Researcher: The binder covers a largely nonpolar surface of helices and loops on an XRE family transcriptional regulator from Paracoccaceae.

The target is: MSRANGFDRAGRGRGAASARRVTVAPVITRHAATVFWADLVARRCASREECAVVFAVTFQTACNWFDGFSCPTGDKMLMAMRMWPEEFAE

The starting minibinder is: SEFEEEEEEGEFSEEERREFKEILREMVRKRVRRRGISEREYRRILRIAERMLEEVIDQSPEALQGYGFKIIMRRIRRMIEEAAEEEAQ

Backbone model:
Amino acid sequence: MSRANGFDRAGRGRGAASARRVTVAPVITRHAATVFWADLVARRCASREECAVVFAVTFQTACNWFDGFSCPTGDKMLMAMRMWPEEFAE
Amino acid sequence: SEFEEEEEEGEFSEEERREFKEILREMVRKRVRRRGISEREYRRILRIAERMLEEVIDQSPEALQGYGFKIIMRRIRRMIEEAAEEEAQ
Repeated sequence: MSRANGFDRAGRGRGAASARRVTVAPVITRHAATVFWADLVARRCASREECAVVFAVTFQTACNWFDGFSCPTGDKMLMAMRMWPEEFAE
Repeated sequence: SEFEEEEEEGEFSEEERREFKEILREMVRKRVRRRGISEREYRRILRIAERMLEEVIDQSPEALQGYGFKIIMRRIRRMIEEAAEEEAQ
């Protein structure tokens, strides 16, 4: 291993958008993801009822999403990415 | 009941993981083409994006990975903008 040994493997010294030496995977909290999802469905669906229909989930599940009590499963997230790619590319 | 869907935290199937990765590649490719950066910079940025996505998948429940994807894309957008500015100099 070099004198920069295992630290270079951790992404130190690599290019990044604003920092040239650090490109580290984002740290994701459940709270931030839940806030993101609640905001997304509230903007894209006219109501909890519409959300339930759009994603083929129960009304209670849609309410939990709107209220920030739960995150979607991965398949619902992929549905959103296909329907509204701009929400994920911006 | 018939319409109840249990929300389960699970892992993406191999097919779903491939689909995530394909979406990432396509979005990066579209942005790179519109900004006209070099093939070398495109490959560097794509490699970074794919590595970040793999780490998010490994570290996060699948329910959180779409948010992680959004953050990755925001960072990649900034890298593309910086690369385009450097090449215009």

Modeller: All structures and binding effects here are predictions, not measurements. Edited residues are the binder's, and the partners they touch are the target's.

Researcher: Leu64, in helix 3, rests on Ile28, Arg30 and Ala33. Would a Leu64 to Val variant bind less well?

Modeller: No, about as well in the prediction. Valine keeps those partners, so a smaller nonpolar group seems sufficient. The starting design remains our best, the incumbent.

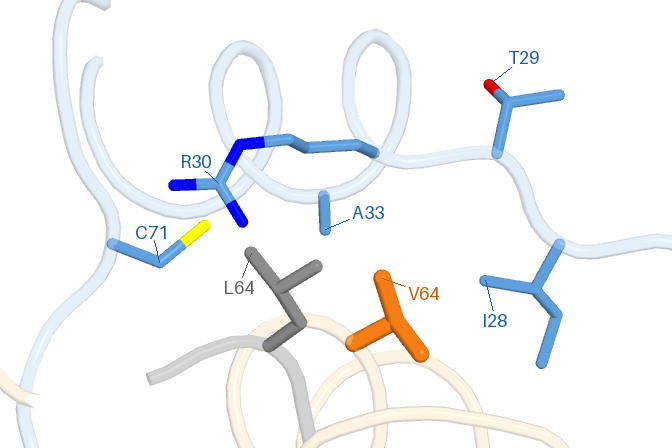
Leu64 to Val near Ile28, Arg30 and Ala33, with old side chains gray, new ones orange and target residues blue. The close-ups each come from a single predicted structure, whose polar contacts are dashed; some don't hold up in repeat predictions, and the text doesn't count them.

Researcher: Phe3 grazes Thr58, Glu55 meets Ala25, and Phe69 meets Met81. Should Phe3 to Leu, Glu55 to Thr and Phe69 to Tyr go into affinity maturation?

Modeller: No, they seem to undermine predicted binding. The variant has no reliable pose, so I cannot assign a cause.

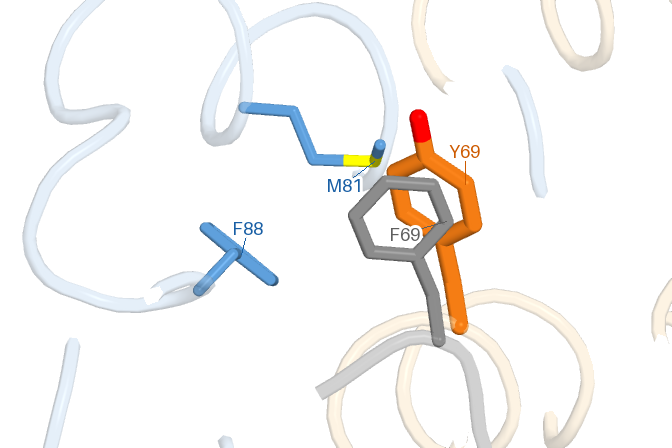
Phe69 to Tyr near target Met81 and Phe88.

Researcher: Arg31, in helix 1, hydrogen-bonds to Ala89's backbone. Is Arg31 to Gln tighter or looser?

Modeller: Predicted tighter, making it the incumbent. Glutamine only brushes Ala89, while binder Met27 gains Phe88. That nonpolar packing may contribute.

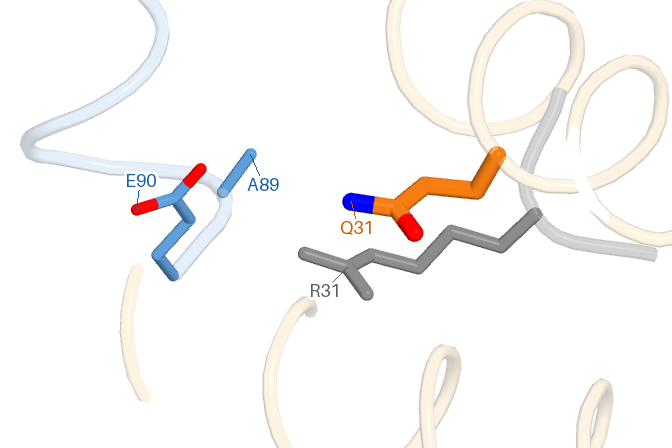
Arg31 to Gln near target Ala89 and Glu90.

Researcher: Glu7 skims Thr73, Ala63 meets Cys71, and Leu64 now meets Ile28, Thr29 and Arg30. Would Glu7 to Arg, Ala63 to Gly and Leu64 to Val weaken binding?

Modeller: No, predicted binding improves, and all three are kept. Arg7 reaches Thr73 and Asp75, Gly63 makes only light contact, and Val64 trades Thr29 for Ala33. Binder Glu6 gains hydrogen bonds to Thr58. A positive charge plausibly suits acidic Asp75, but no edit earns sole credit.

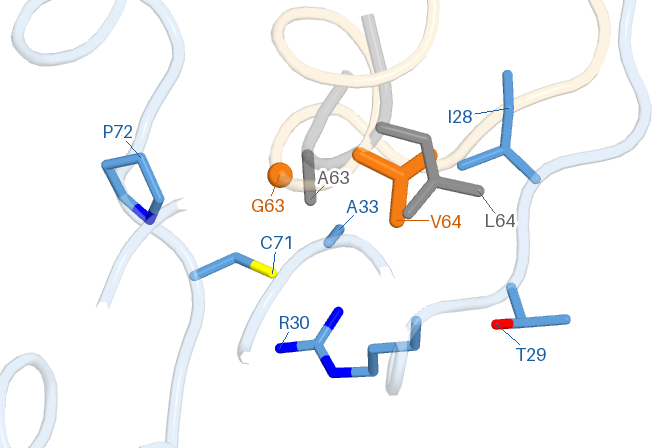
Leu64 to Val and Ala63 to Gly near target Ile28, Ala33 and Cys71.

Researcher: Phe12 lies on Gly74, Glu19 touches Leu78 and salt-bridges Arg82, and Ile23 contacts Met81 and Arg82. Should Phe12 to His, Glu19 to Met and Ile23 to Ala advance?

Modeller: No, predicted binding falls sharply. His12 loses steady contact, Met19 keeps only Leu78, and Ala23 scarcely reaches Met81. Losing both charge pairing and nonpolar bulk probably hurts.

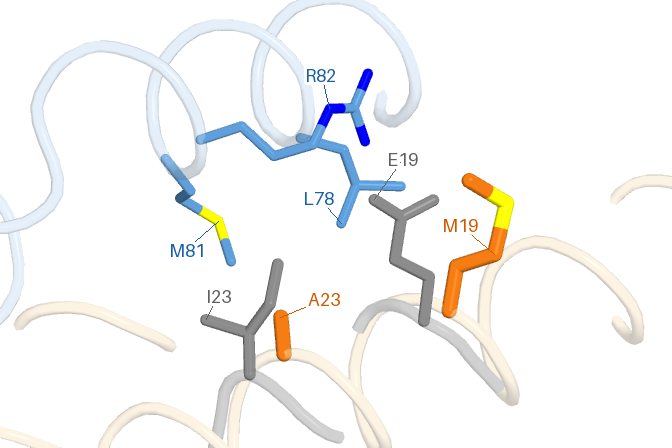
Glu19 to Met and Ile23 to Ala near target Leu78, Met81 and Arg82.

Researcher: Glu6 hydrogen-bonds to Thr58 and Thr61, Ile23 contacts Met81 and Arg82, and Arg74 grazes Glu90. Are Glu6 to Arg, Ile23 to Ala and Arg74 to Glu together tighter or looser?

Modeller: Much looser, as modelled. The pose shifts, and neither Arg6 nor Glu74 holds a contact. Ala23 again hardly reaches Met81, making it a suspect, though it is not tested alone.

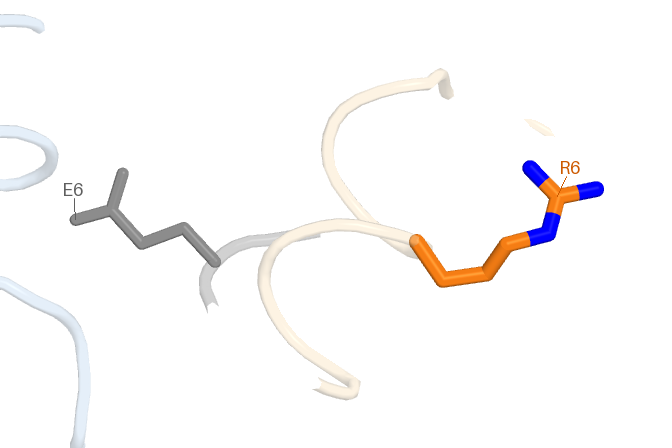
Glu6 to Arg, with the old binder overlaid on the new pose and no target residue close enough to draw.

Researcher: Glu8, in the opening loop, brushes Thr73. Would Glu8 to Tyr bind less well?

Modeller: Yes, far less well by prediction. Tyrosine finds no steady partner, and binder Glu6 loses Val57 and Thr58. The loop may rearrange, but the contacts hardly explain so large a drop.

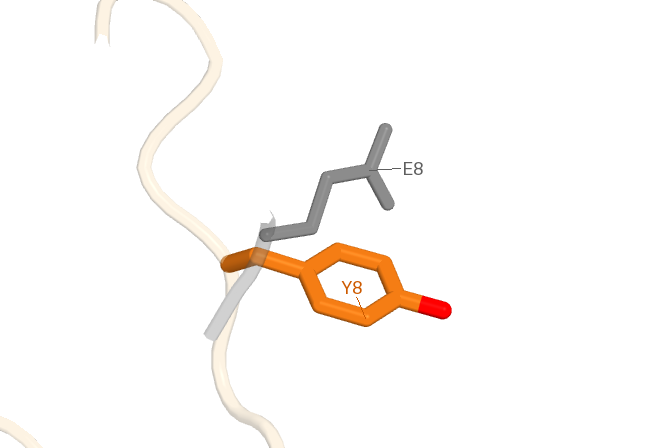
Glu8 to Tyr, with the old binder overlaid on the new pose and no target residue drawn.

Researcher: Glu19 touches Leu78 and pairs with Arg82. Should Glu19 to Met advance alone?

Modeller: No, it is expected to undermine binding. Methionine keeps Leu78 but loses the salt bridge, suggesting that Arg82 wants a polar partner.

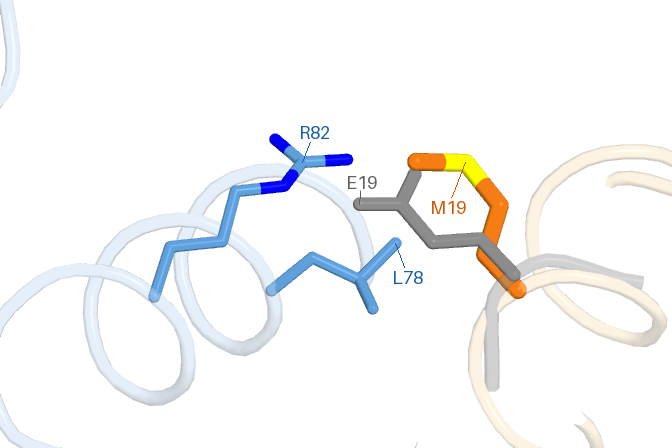
Glu19 to Met near target Leu78 and Arg82.

Researcher: Glu6 holds Thr58 and Thr61, Phe12 covers Gly74, and Glu19 pairs with Arg82. Is a variant with Glu6 to Arg, Phe12 to Val and Glu19 to Gln tighter or looser?

Modeller: Neither; predicted affinity roughly matches the incumbent, which stays. Arg6 loses contact and Val12 skims Gly74, while Gln19 hydrogen-bonds to Arg82. A neutral polar partner may suffice there, and Glu6's bonds look dispensable in this combination.

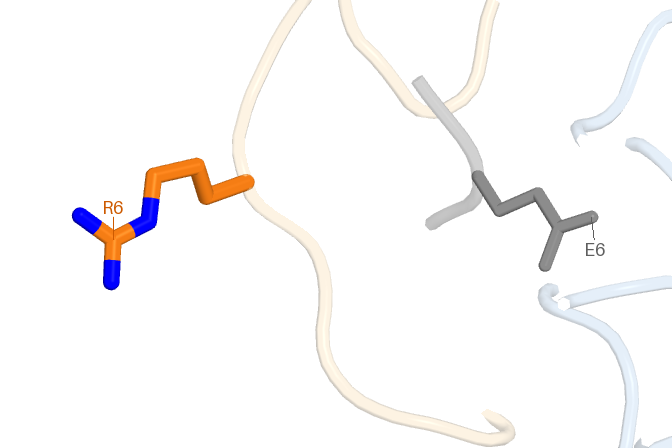
Glu6 to Arg, with the old binder overlaid on the new pose and no target residue drawn.

Researcher: Phe12 sits in a loop against Gly74. Would Phe12 to Leu bind less well?

Modeller: No, it is predicted to bind better and becomes the incumbent. Leucine only grazes Gly74, and binder Glu6 loses some packing, so the contacts do not explain the gain.

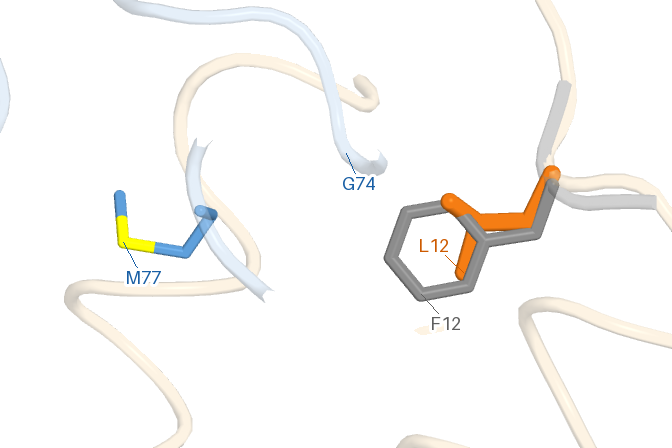
Phe12 to Leu near target Gly74 and Met77.

Researcher: Phe20 contacts Leu78 and Met81, Gly66 skims Met77, Met81 and Phe88, and Ile71 meets Pro26. Should Phe20 to Tyr, Gly66 to Glu and Ile71 to Leu advance?

Modeller: No, they severely undermine predicted binding. Tyr20 adds Met77 and Leu71 keeps Pro26, while Glu66 presses against Phe36, Pro72, Met77 and Phe88. Burying a charge among nonpolar groups is a likely cost, although the edits are not separated.

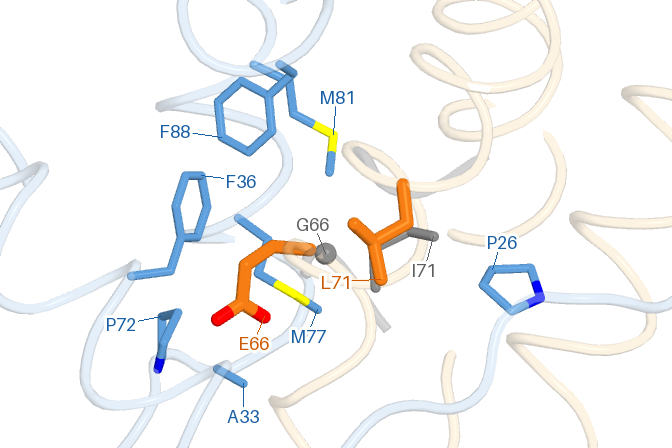
Gly66 to Glu and Ile71 to Leu near target Pro26, Phe36, Met77 and Phe88.

Researcher: Glu2 brushes Ala56, Phe20 contacts Leu78 and Met81, and Gly66 skims Met77, Met81 and Phe88. Are Glu2 to Leu, Phe20 to Met and Gly66 to Ala together tighter or looser?

Modeller: Tighter, as computed, giving a new incumbent. Leu2 has no steady partner, Met20 adds Met77, and Ala66 nestles against Trp37 and Met77. A flexible chain and a small methyl group may fit this nonpolar patch more closely.

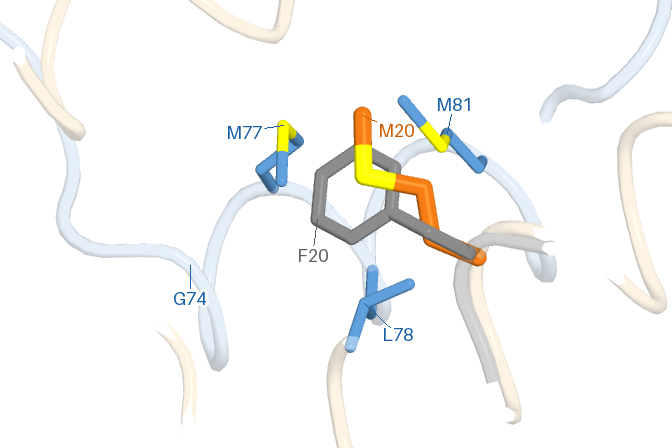
Phe20 to Met near target Met77, Leu78 and Met81.

Researcher: In this incumbent, Gln31 hydrogen-bonds to Ala89's backbone. Would Gln31 to Met bind less well?

Modeller: No, about as well in the prediction, so glutamine stays. Methionine rests on Ala89 instead, suggesting that the hydrogen bond is not essential.

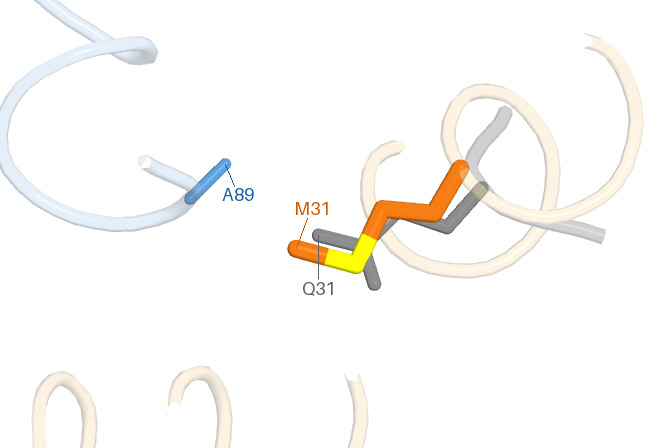
Gln31 to Met near target Ala89.

Researcher: Glu4 grazes Thr58, Glu9 salt-bridges Arg30, and Phe69 contacts Met81 and Phe88. Should Glu4 to Tyr, Glu9 to Gln and Phe69 to Arg advance?

Modeller: No, predicted binding drops steeply. Tyr4 brushes Ala56 and Val57, Gln9 loses Arg30, and Arg69 keeps only Met81. The broken salt bridge and a charge replacing aromatic packing could both contribute.

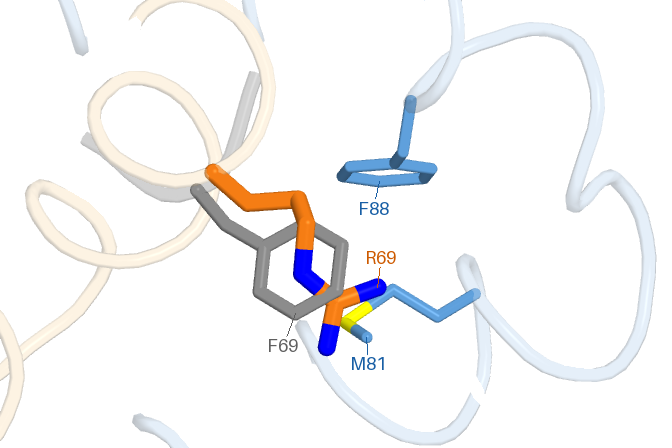
Phe69 to Arg near target Met81 and Phe88.

Researcher: Arg7 touches Thr73 and salt-bridges Asp75, Val56 contacts Pro26 and Ile28, and Gln65 meets Met77. Are Arg7 to Lys, Val56 to His and Gln65 to Arg together tighter or looser?

Modeller: Predicted looser. Lys7 loses steady contact despite keeping the charge, His56 only skims Ala25 and Pro26, and Arg65 retains Met77. Binder Glu9 also loses Arg30, so the cost may be shared.

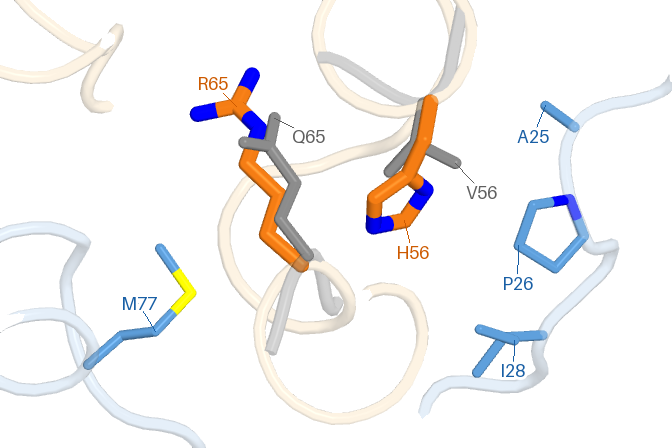
Val56 to His and Gln65 to Arg near target Pro26, Ile28 and Met77, with the old binder overlaid on the new pose.

Researcher: Ala66 sits against Trp37 and Met77. Would Ala66 to Gly bind less well?

Modeller: Yes, less well by prediction, so alanine stays. Glycine loses Trp37 and only brushes its other neighbours. This isolates a benefit from the methyl group, probably through filling space and steadying helix 3.

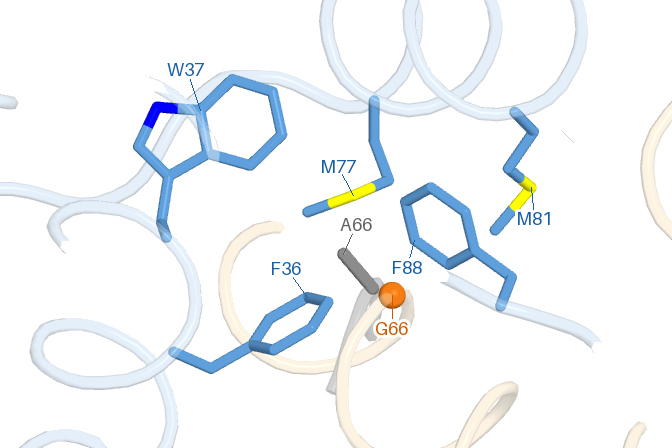
Ala66 to Gly near target Phe36, Trp37 and Met77.

Researcher: Which design is best overall?

Modeller: The incumbent, with a confident modelled interface and far better predicted binding than the start. It carries Glu2 to Leu, Glu7 to Arg, Phe12 to Leu, Phe20 to Met, Arg31 to Gln, Ala63 to Gly, Leu64 to Val and Gly66 to Ala.

Its sequence is: SLFEEEREEGELSEEERREMKEILREMVRKQVRRRGISEREYRRILRIAERMLEEVIDQSPEGVQAYGFKIIMRRIRRMIEEAAEEEAQ

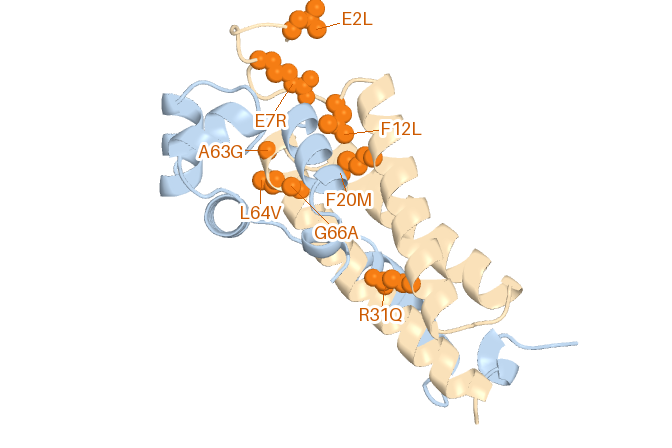
The final complex, with the target pale blue, the binder pale orange and changed side chains as orange spheres.

Researcher: What does this target want from a binder?

Modeller: The predictions favor a nonpolar core. Binder Met20, Ile23, Met27 and Phe69 cover the target patch formed by Met77, Leu78, Met81 and Phe88, while little Ala66 fits against Trp37. Binder Val56, Val64, Tyr67 and Ile71 cover the stretch from target Pro26 to Phe36.

Around that core, they favor complementary polar groups: binder Arg7 for Asp75, Glu9 for Arg30, and glutamate or perhaps glutamine at position 19 for Arg82. On the binder, they also favor leucine at 12 and glutamine or methionine at 31.

Single edits argue against Tyr8, Met19 and Gly66. Combined edits suggest, less firmly, avoiding charges at 66 or 69 and shrinking Ile23.